User: What chemical problem does this site on the DUF4440 domain-containing protein from Sphingobium chungbukense pose for a minibinder?

Expert: It spans helix, strand and loop, mixing nonpolar side chains with amides, aspartates and exposed backbone. A binder has to cover the greasy parts without stranding polar groups away from water. The structures and effects discussed here all come from comparing predicted interfaces, with nothing measured.

User: These are the sequences.

Target: MADTAADDAAALLRRFQADFNAGHSDRMAGYYTTDFAAIVNGAAVDRAAYLQSVDQLLSAGFGEIRFETHLYRRLAPELVLVHGTTFIADPGGATHRSAFSIICAGGGPAMRFAQTHSSVPGVAP

Starting binder: KLWERIEKALKKIEKLLEEYKNGDEEIDEGTLRMTIQFAQFILYVLKENLDDDDEEDKEKYEYYKERFDEILEEFEELIQ

Structure prediction before any mutation:
């Protein structure tokens, strides 16, 4: 059996990338489960605060987000763990990277981000 | 554009801190923390993009860095 969970998670990342890079701020919330929570640079952050940070990045002119993933691991039929690096360009064109771990929940087109843990250089916990 | 964003972020943090100091226990600490982290990230980006020969931008960076540091000190006192 092909590992459709990895395919679903990769497709989710590609859809998110496309909407983020097109500046579709109104679509960002739909990528996250209602109980989504995160750790960002050592701080526990709820869904609302996390989504505000996504909007702040888009409003500041960051874009050209892309993902290099190096682990897809099925944890359960509708749960996939993804490890990787996010690359994003600032308005001046310089690229910044952030390491991440994401749990994706759901199946097929319904898959959403359920939990993230991420960090960036230069930001203290 | 980043200079406009750091100004906006610091103003937002300053407003939220003022509301928090006035005893509004319903202030969303998560929002405050994420805005502080955003400001810190923007400062990091601005510093990485500084031209050693551009004294005007270096002075602007130092201004925002000092303002951010004062905000962070105030924030840490309030949540401690």
């Amino acid at each position: 059996m092909a590992d459709t969970a990895a395919d679903d998670a990769a497709a989710l990342l590609r859809r998110f990338q496309a909407d983020f890079n097109a500046g579709h701020s109104d679509r960002m919330a739909g990528y996250y489960t209602t109980d989504f929570a995160a750790i960002v640079n050592g701080a526990a952050v709820d869904r609302a605060a996390y989504l505000q940070s996504v909007d702040q990045l888009l409003s500041a002119g960051f874009g050209e987000i892309r993902f290099e993933t190096h682990l897809y691991r099925r944890l359960a039929p509708e749960l996939v763990l993804v490890h990787g690096t996010t690359f994003i360009a600032d308005p001046g064109g310089a690229t910044h990277r952030s390491a991440f771990s994401i749990i994706c929940a759901g199946g097929g087109p319904a898959m959403r981000f359920a939990q993230t843990h991420s960090s960036v250089p230069g930001v203290a916990p | 554009k980043l200079w406009e964003r750091i100004e906006k972020a610091l103003k937002k943090i300053e407003k939220l801190l003022e509301e928090y100091k006035n005893g509004d226990e319903e202030i969303d600490e998560g929002t405050l923390r994420m805005t502080i982290q955003f400001a810190q990230f923007i400062l990091y980006v601005l510093k990485e993009n500084l031209d050693d020969d551009d004294e005007e931008d270096k002075e602007k960076y130092e201004y925002y860095k000092e303002r951010f540091d004062e905000i962070l000190e105030e924030f840490e006192e309030l949540i401690q």

What does F41L, in the binder's second helix, do?

Expert: The modelled interface improves, and this mutant becomes the current lead. Binder Phe41 lies against target Leu57, Phe62, His96 and Val120, whereas leucine touches just Phe62. Binder Gln37 also loses a hydrogen bond to the backbone of target Val40. These losses don't explain the gain, though a smaller side chain may sit more comfortably.

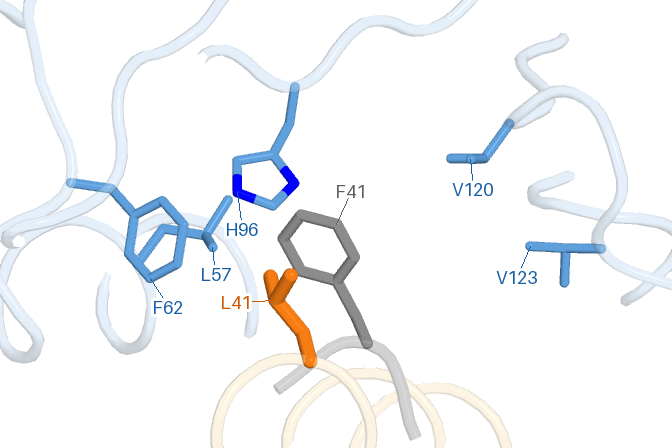
F41L, with the old side chain gray, the new one orange, and target Leu57, Phe62, His96, Val120 and Val123 blue. Throughout, dashed lines are the polar contacts of just the one model drawn; only those that persist from model to model count as bonds in the text.

User: And I42M next door?

Expert: It is predicted to diminish binding. Binder Ile42 rests on target Phe62, and the methionine mutant cannot be placed reliably, so its contacts are unknown. A compact, branched side chain may suit that ring better than a long, flexible one.

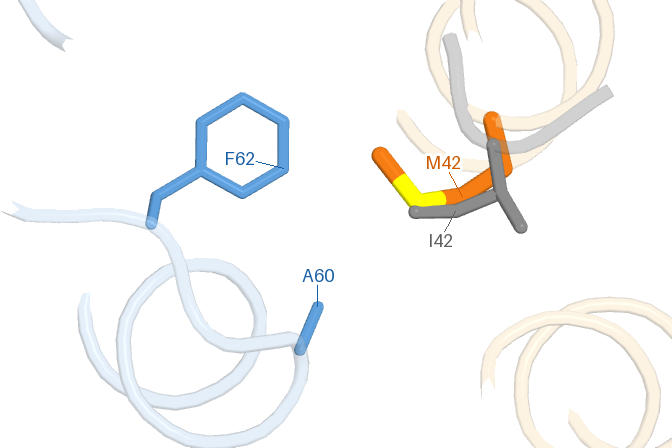
I42M beside target Ala60 and Phe62.

User: What about M34Y, on the same helix?

Expert: The modelled interface deteriorates sharply. In the current lead, binder Met34 nestles among target Val40, Val45 and Ser53. The mutant's position is uncertain, but a rigid tyrosine ring plausibly cannot adapt to this spot as methionine does.

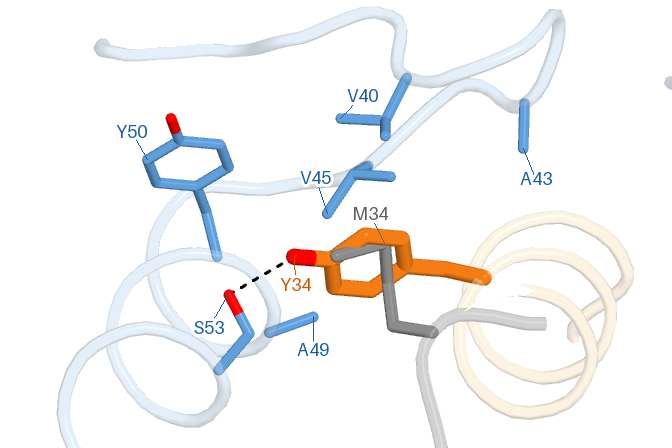
M34Y among target Val40, Ala43, Val45, Ala49, Tyr50 and Ser53.

User: How does Q37V fare?

Expert: The modelled interaction gets weaker, and no dependable arrangement emerges. Binder Gln37 hydrogen-bonds to target Asn41. Valine's side chain cannot do that, which may account for the decline.

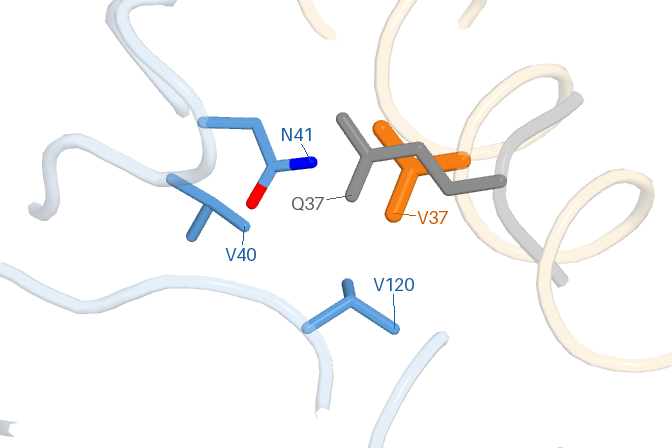
Q37V near target Val40, Asn41 and Val120.

User: What happens with R5H, in the first helix?

Expert: This mutation is predicted to boost binding, and joins F41L in the current lead. Like arginine, binder His5 hydrogen-bonds to the backbone of target Ser59 and leans on Ser59 and Ala60. Binder Gln37 also regains its bond to the target's Val40 backbone. Histidine may make the same local contacts with less flexibility to give up.

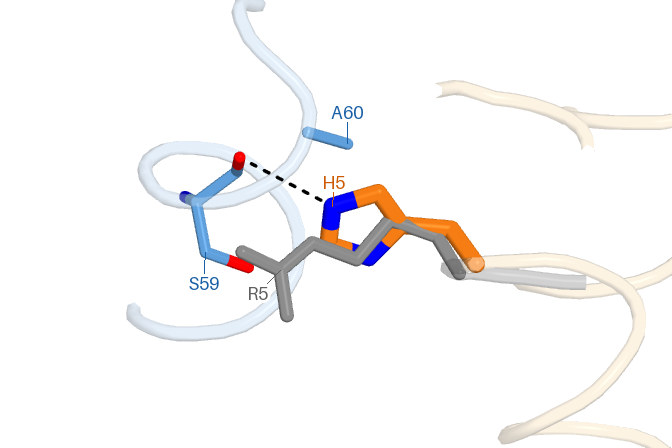
R5H with target Ser59 and Ala60.

User: And L2A, near the start of that helix?

Expert: The modelled interaction gets much weaker. Binder Leu2 meets the nonpolar ring of target Pro91. Alanine is probably too short to reach it, although the mutant's placement is too uncertain to tell.

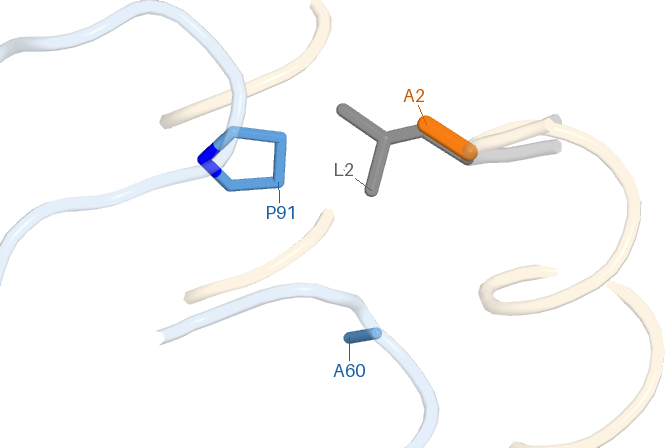
L2A alongside target Ala60 and Pro91.

User: What does L41Y do?

Expert: The modelled interface deteriorates badly. Binder Leu41 touches target Phe62 and His96 in the current lead, while tyrosine reaches Leu57, Phe62, Val120 and Val123. Elsewhere, binder Met34 and Gln37 pick up target Ala49 and Val123 respectively, but binder Tyr44 leaves target His96, and binder Asp28 nears the like charge of target Asp46. Both aromatics at position 41 trail leucine despite touching more, which suggests that a ring is too bulky here.

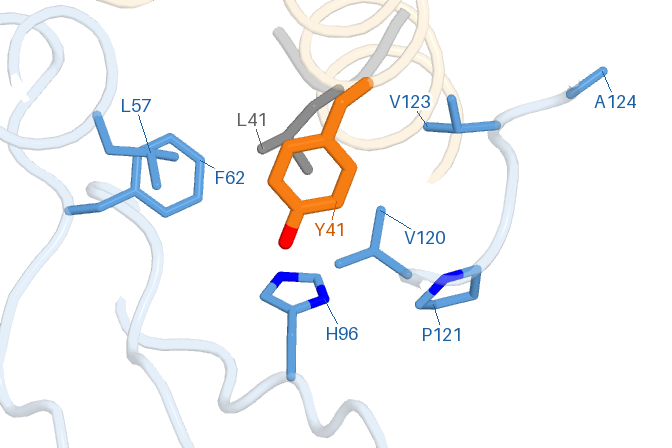
L41Y amid target Leu57, Phe62, His96, Val120, Pro121, Val123 and Ala124.

User: How about G30S, early in the second helix?

Expert: The modelled interaction gets stronger, so the current lead now carries F41L+R5H+G30S. Binder Gly30 only grazes target Ala44 and Ala49. Serine settles against target Val45 and hydrogen-bonds to the backbone of Asp46, while binder Met34 gains contact with target Ala49. That small polar anchor apparently outweighs binder Asp28 coming close to the similarly negative target Asp46.

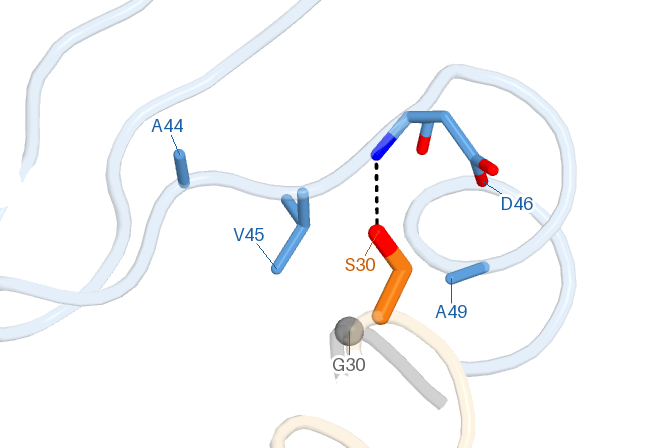
G30S next to target Ala44, Val45, Asp46 and Ala49.

User: What is the effect of Q40R?

Expert: It is predicted to diminish binding greatly. Binder Gln40 just brushes target Val123, and arginine finds no lasting partner. The larger changes are in the first helix: binder His5 trades target Ser59 for Gly61, Pro91 and a hydrogen bond to the Ala60 backbone, and binder Lys12 loses its bond to target Gln52. The binder may have shifted, though the local contacts don't show why.

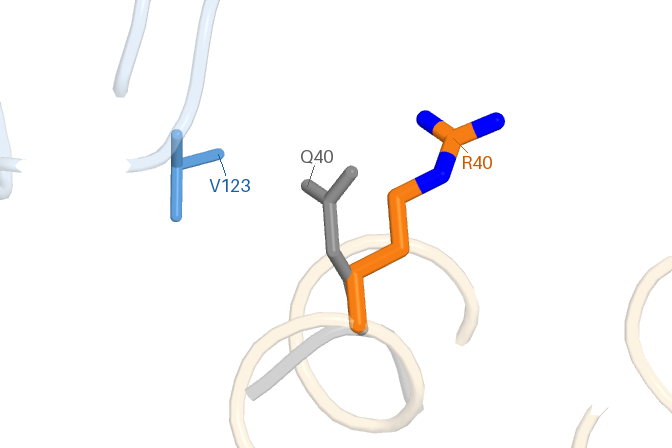
Q40R near target Val123.

User: And E4D?

Expert: The modelled interface is essentially unchanged, and the current lead stands. Neither acid at this first-helix position engages the target consistently, and the charge stays the same.

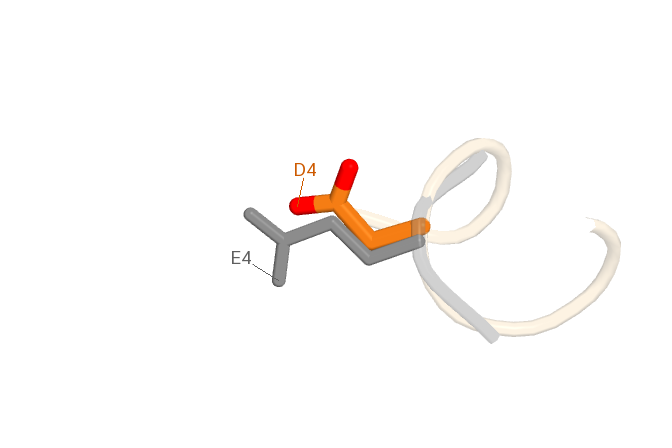
E4D, with no target residue close enough to draw.

User: What about Q80L, at the binder's C-terminus?

Expert: Predicted binding stays about level, so the mutation is not carried forward. Glutamine and leucine both lack a stable target contact here, leaving the added hydrophobicity nothing obvious to do.

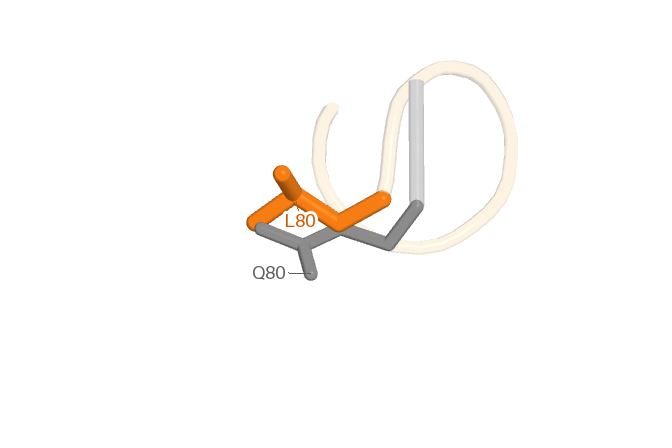
Q80L, with no target residue in drawing range.

User: How does R33I, in the second helix, turn out?

Expert: The modelled interaction weakens. Arginine and isoleucine both touch target Ala43, so the contacts leave this unexplained. Arginine's better helix-forming tendency or its charge could matter.

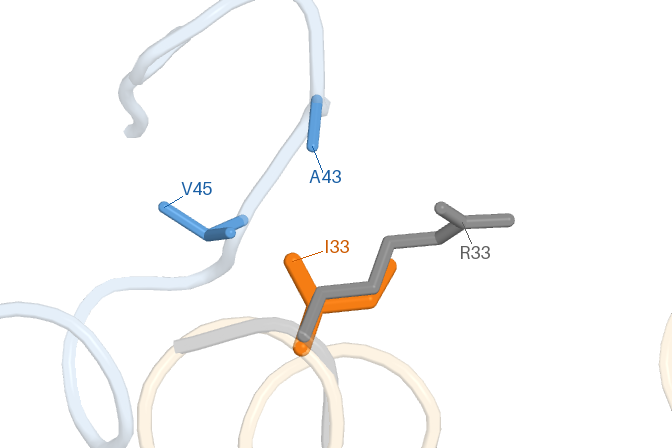
R33I by target Ala43 and Val45.

User: And N49K, farther along that helix?

Expert: The modelled interface deteriorates markedly. Binder Asn49 skims target Gly92, as does lysine. Binder Met34 even adds contact with target Ser53, and binder Gln37 with target Asn41 and Val123. None of this accounts for the drop.

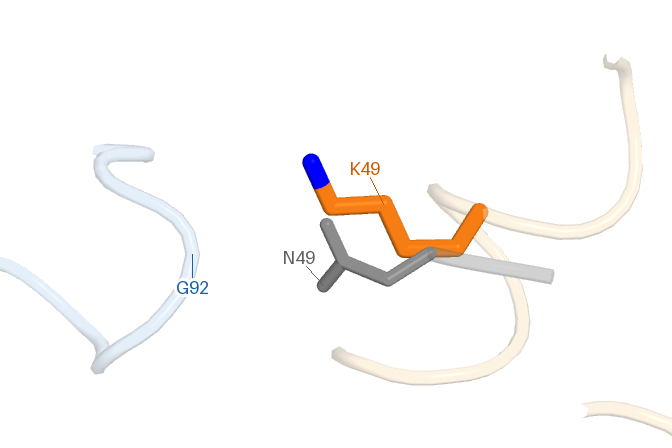
N49K beside target Gly92.

User: What does Q37E do?

Expert: It is predicted to diminish binding. Glutamate keeps the hydrogen bond to target Asn41 but loses the one to the Val40 backbone. Glutamine's amide can both donate and accept, whereas a carboxylate only accepts. Since valine also falls short, the amide itself seems to matter.

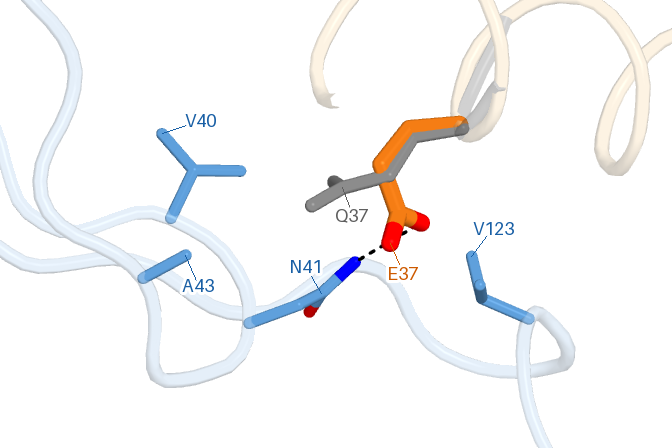
Q37E with target Val40, Asn41, Ala43 and Val123.

User: And H5F?

Expert: The modelled interaction gets far weaker. Phenylalanine still covers target Ser59 and Ala60, but cannot hydrogen-bond to the Ser59 backbone. Arginine and histidine both can, so a donor appears important at binder position 5.

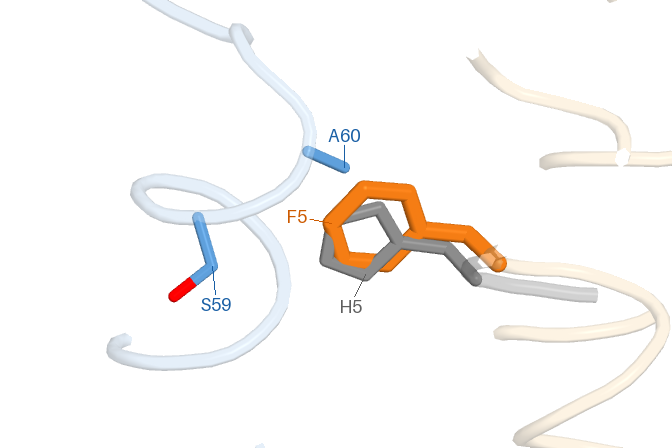
H5F against target Ser59 and Ala60.

User: What happens with L2Y?

Expert: The modelled interface deteriorates steeply. Tyrosine keeps leucine's contact with target Pro91 and adds a hydrogen bond to the Gly92 backbone, so the contacts alone don't explain it. With alanine also faring poorly, the position may need a mid-sized aliphatic side chain.

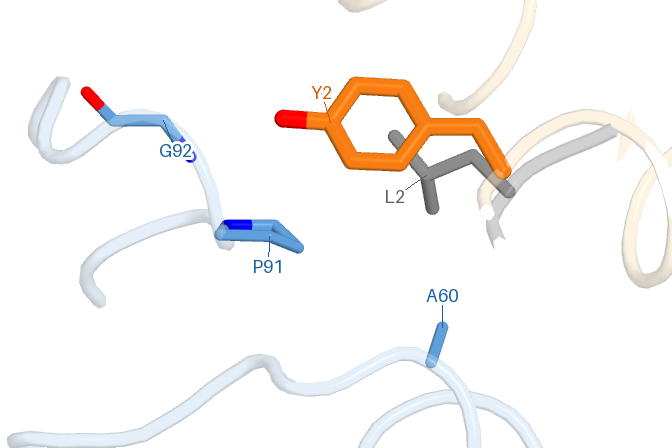
L2Y near target Ala60, Pro91 and Gly92.

User: Which design comes out best overall?

Expert: The F41L+R5H+G30S mutant. Its interface is confidently modelled, and it is predicted to bind far better than the starting design.

Its sequence: KLWEHIEKALKKIEKLLEEYKNGDEEIDESTLRMTIQFAQLILYVLKENLDDDDEEDKEKYEYYKERFDEILEEFEELIQ

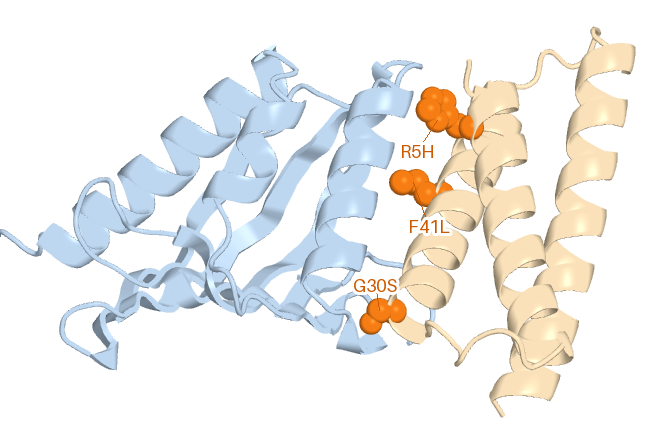
The whole final complex, with the target pale blue, the binder pale orange and the side chains that differ from the start as orange spheres.

User: So what does this target want from a binder?

Expert: The predictions favor aliphatic side chains of moderate size on its nonpolar patches: binder Leu2 on target Pro91, binder Leu41 and Ile42 on target Phe62, and flexible binder Met34 on target Val40, Val45 and Ala49. They also favor well-placed hydrogen bonds, from binder His5 to the target's Ser59 backbone, binder Ser30 to its Asp46 backbone, and binder Gln37 to its Val40 backbone and Asn41. Binder Phe38, against target Gln56, Leu57 and Ala60, and binder Lys12 and Thr35, bonded to target Gln52, contribute contacts but remain untested.

On the binder, the predictions argue against aromatic rings at positions 2, 34 and 41, alanine at 2, methionine at 42, and losing the donor at 5 or the amide at 37. They also disfavor isoleucine at 33 and long, positive side chains at 40 and 49, for less clear reasons.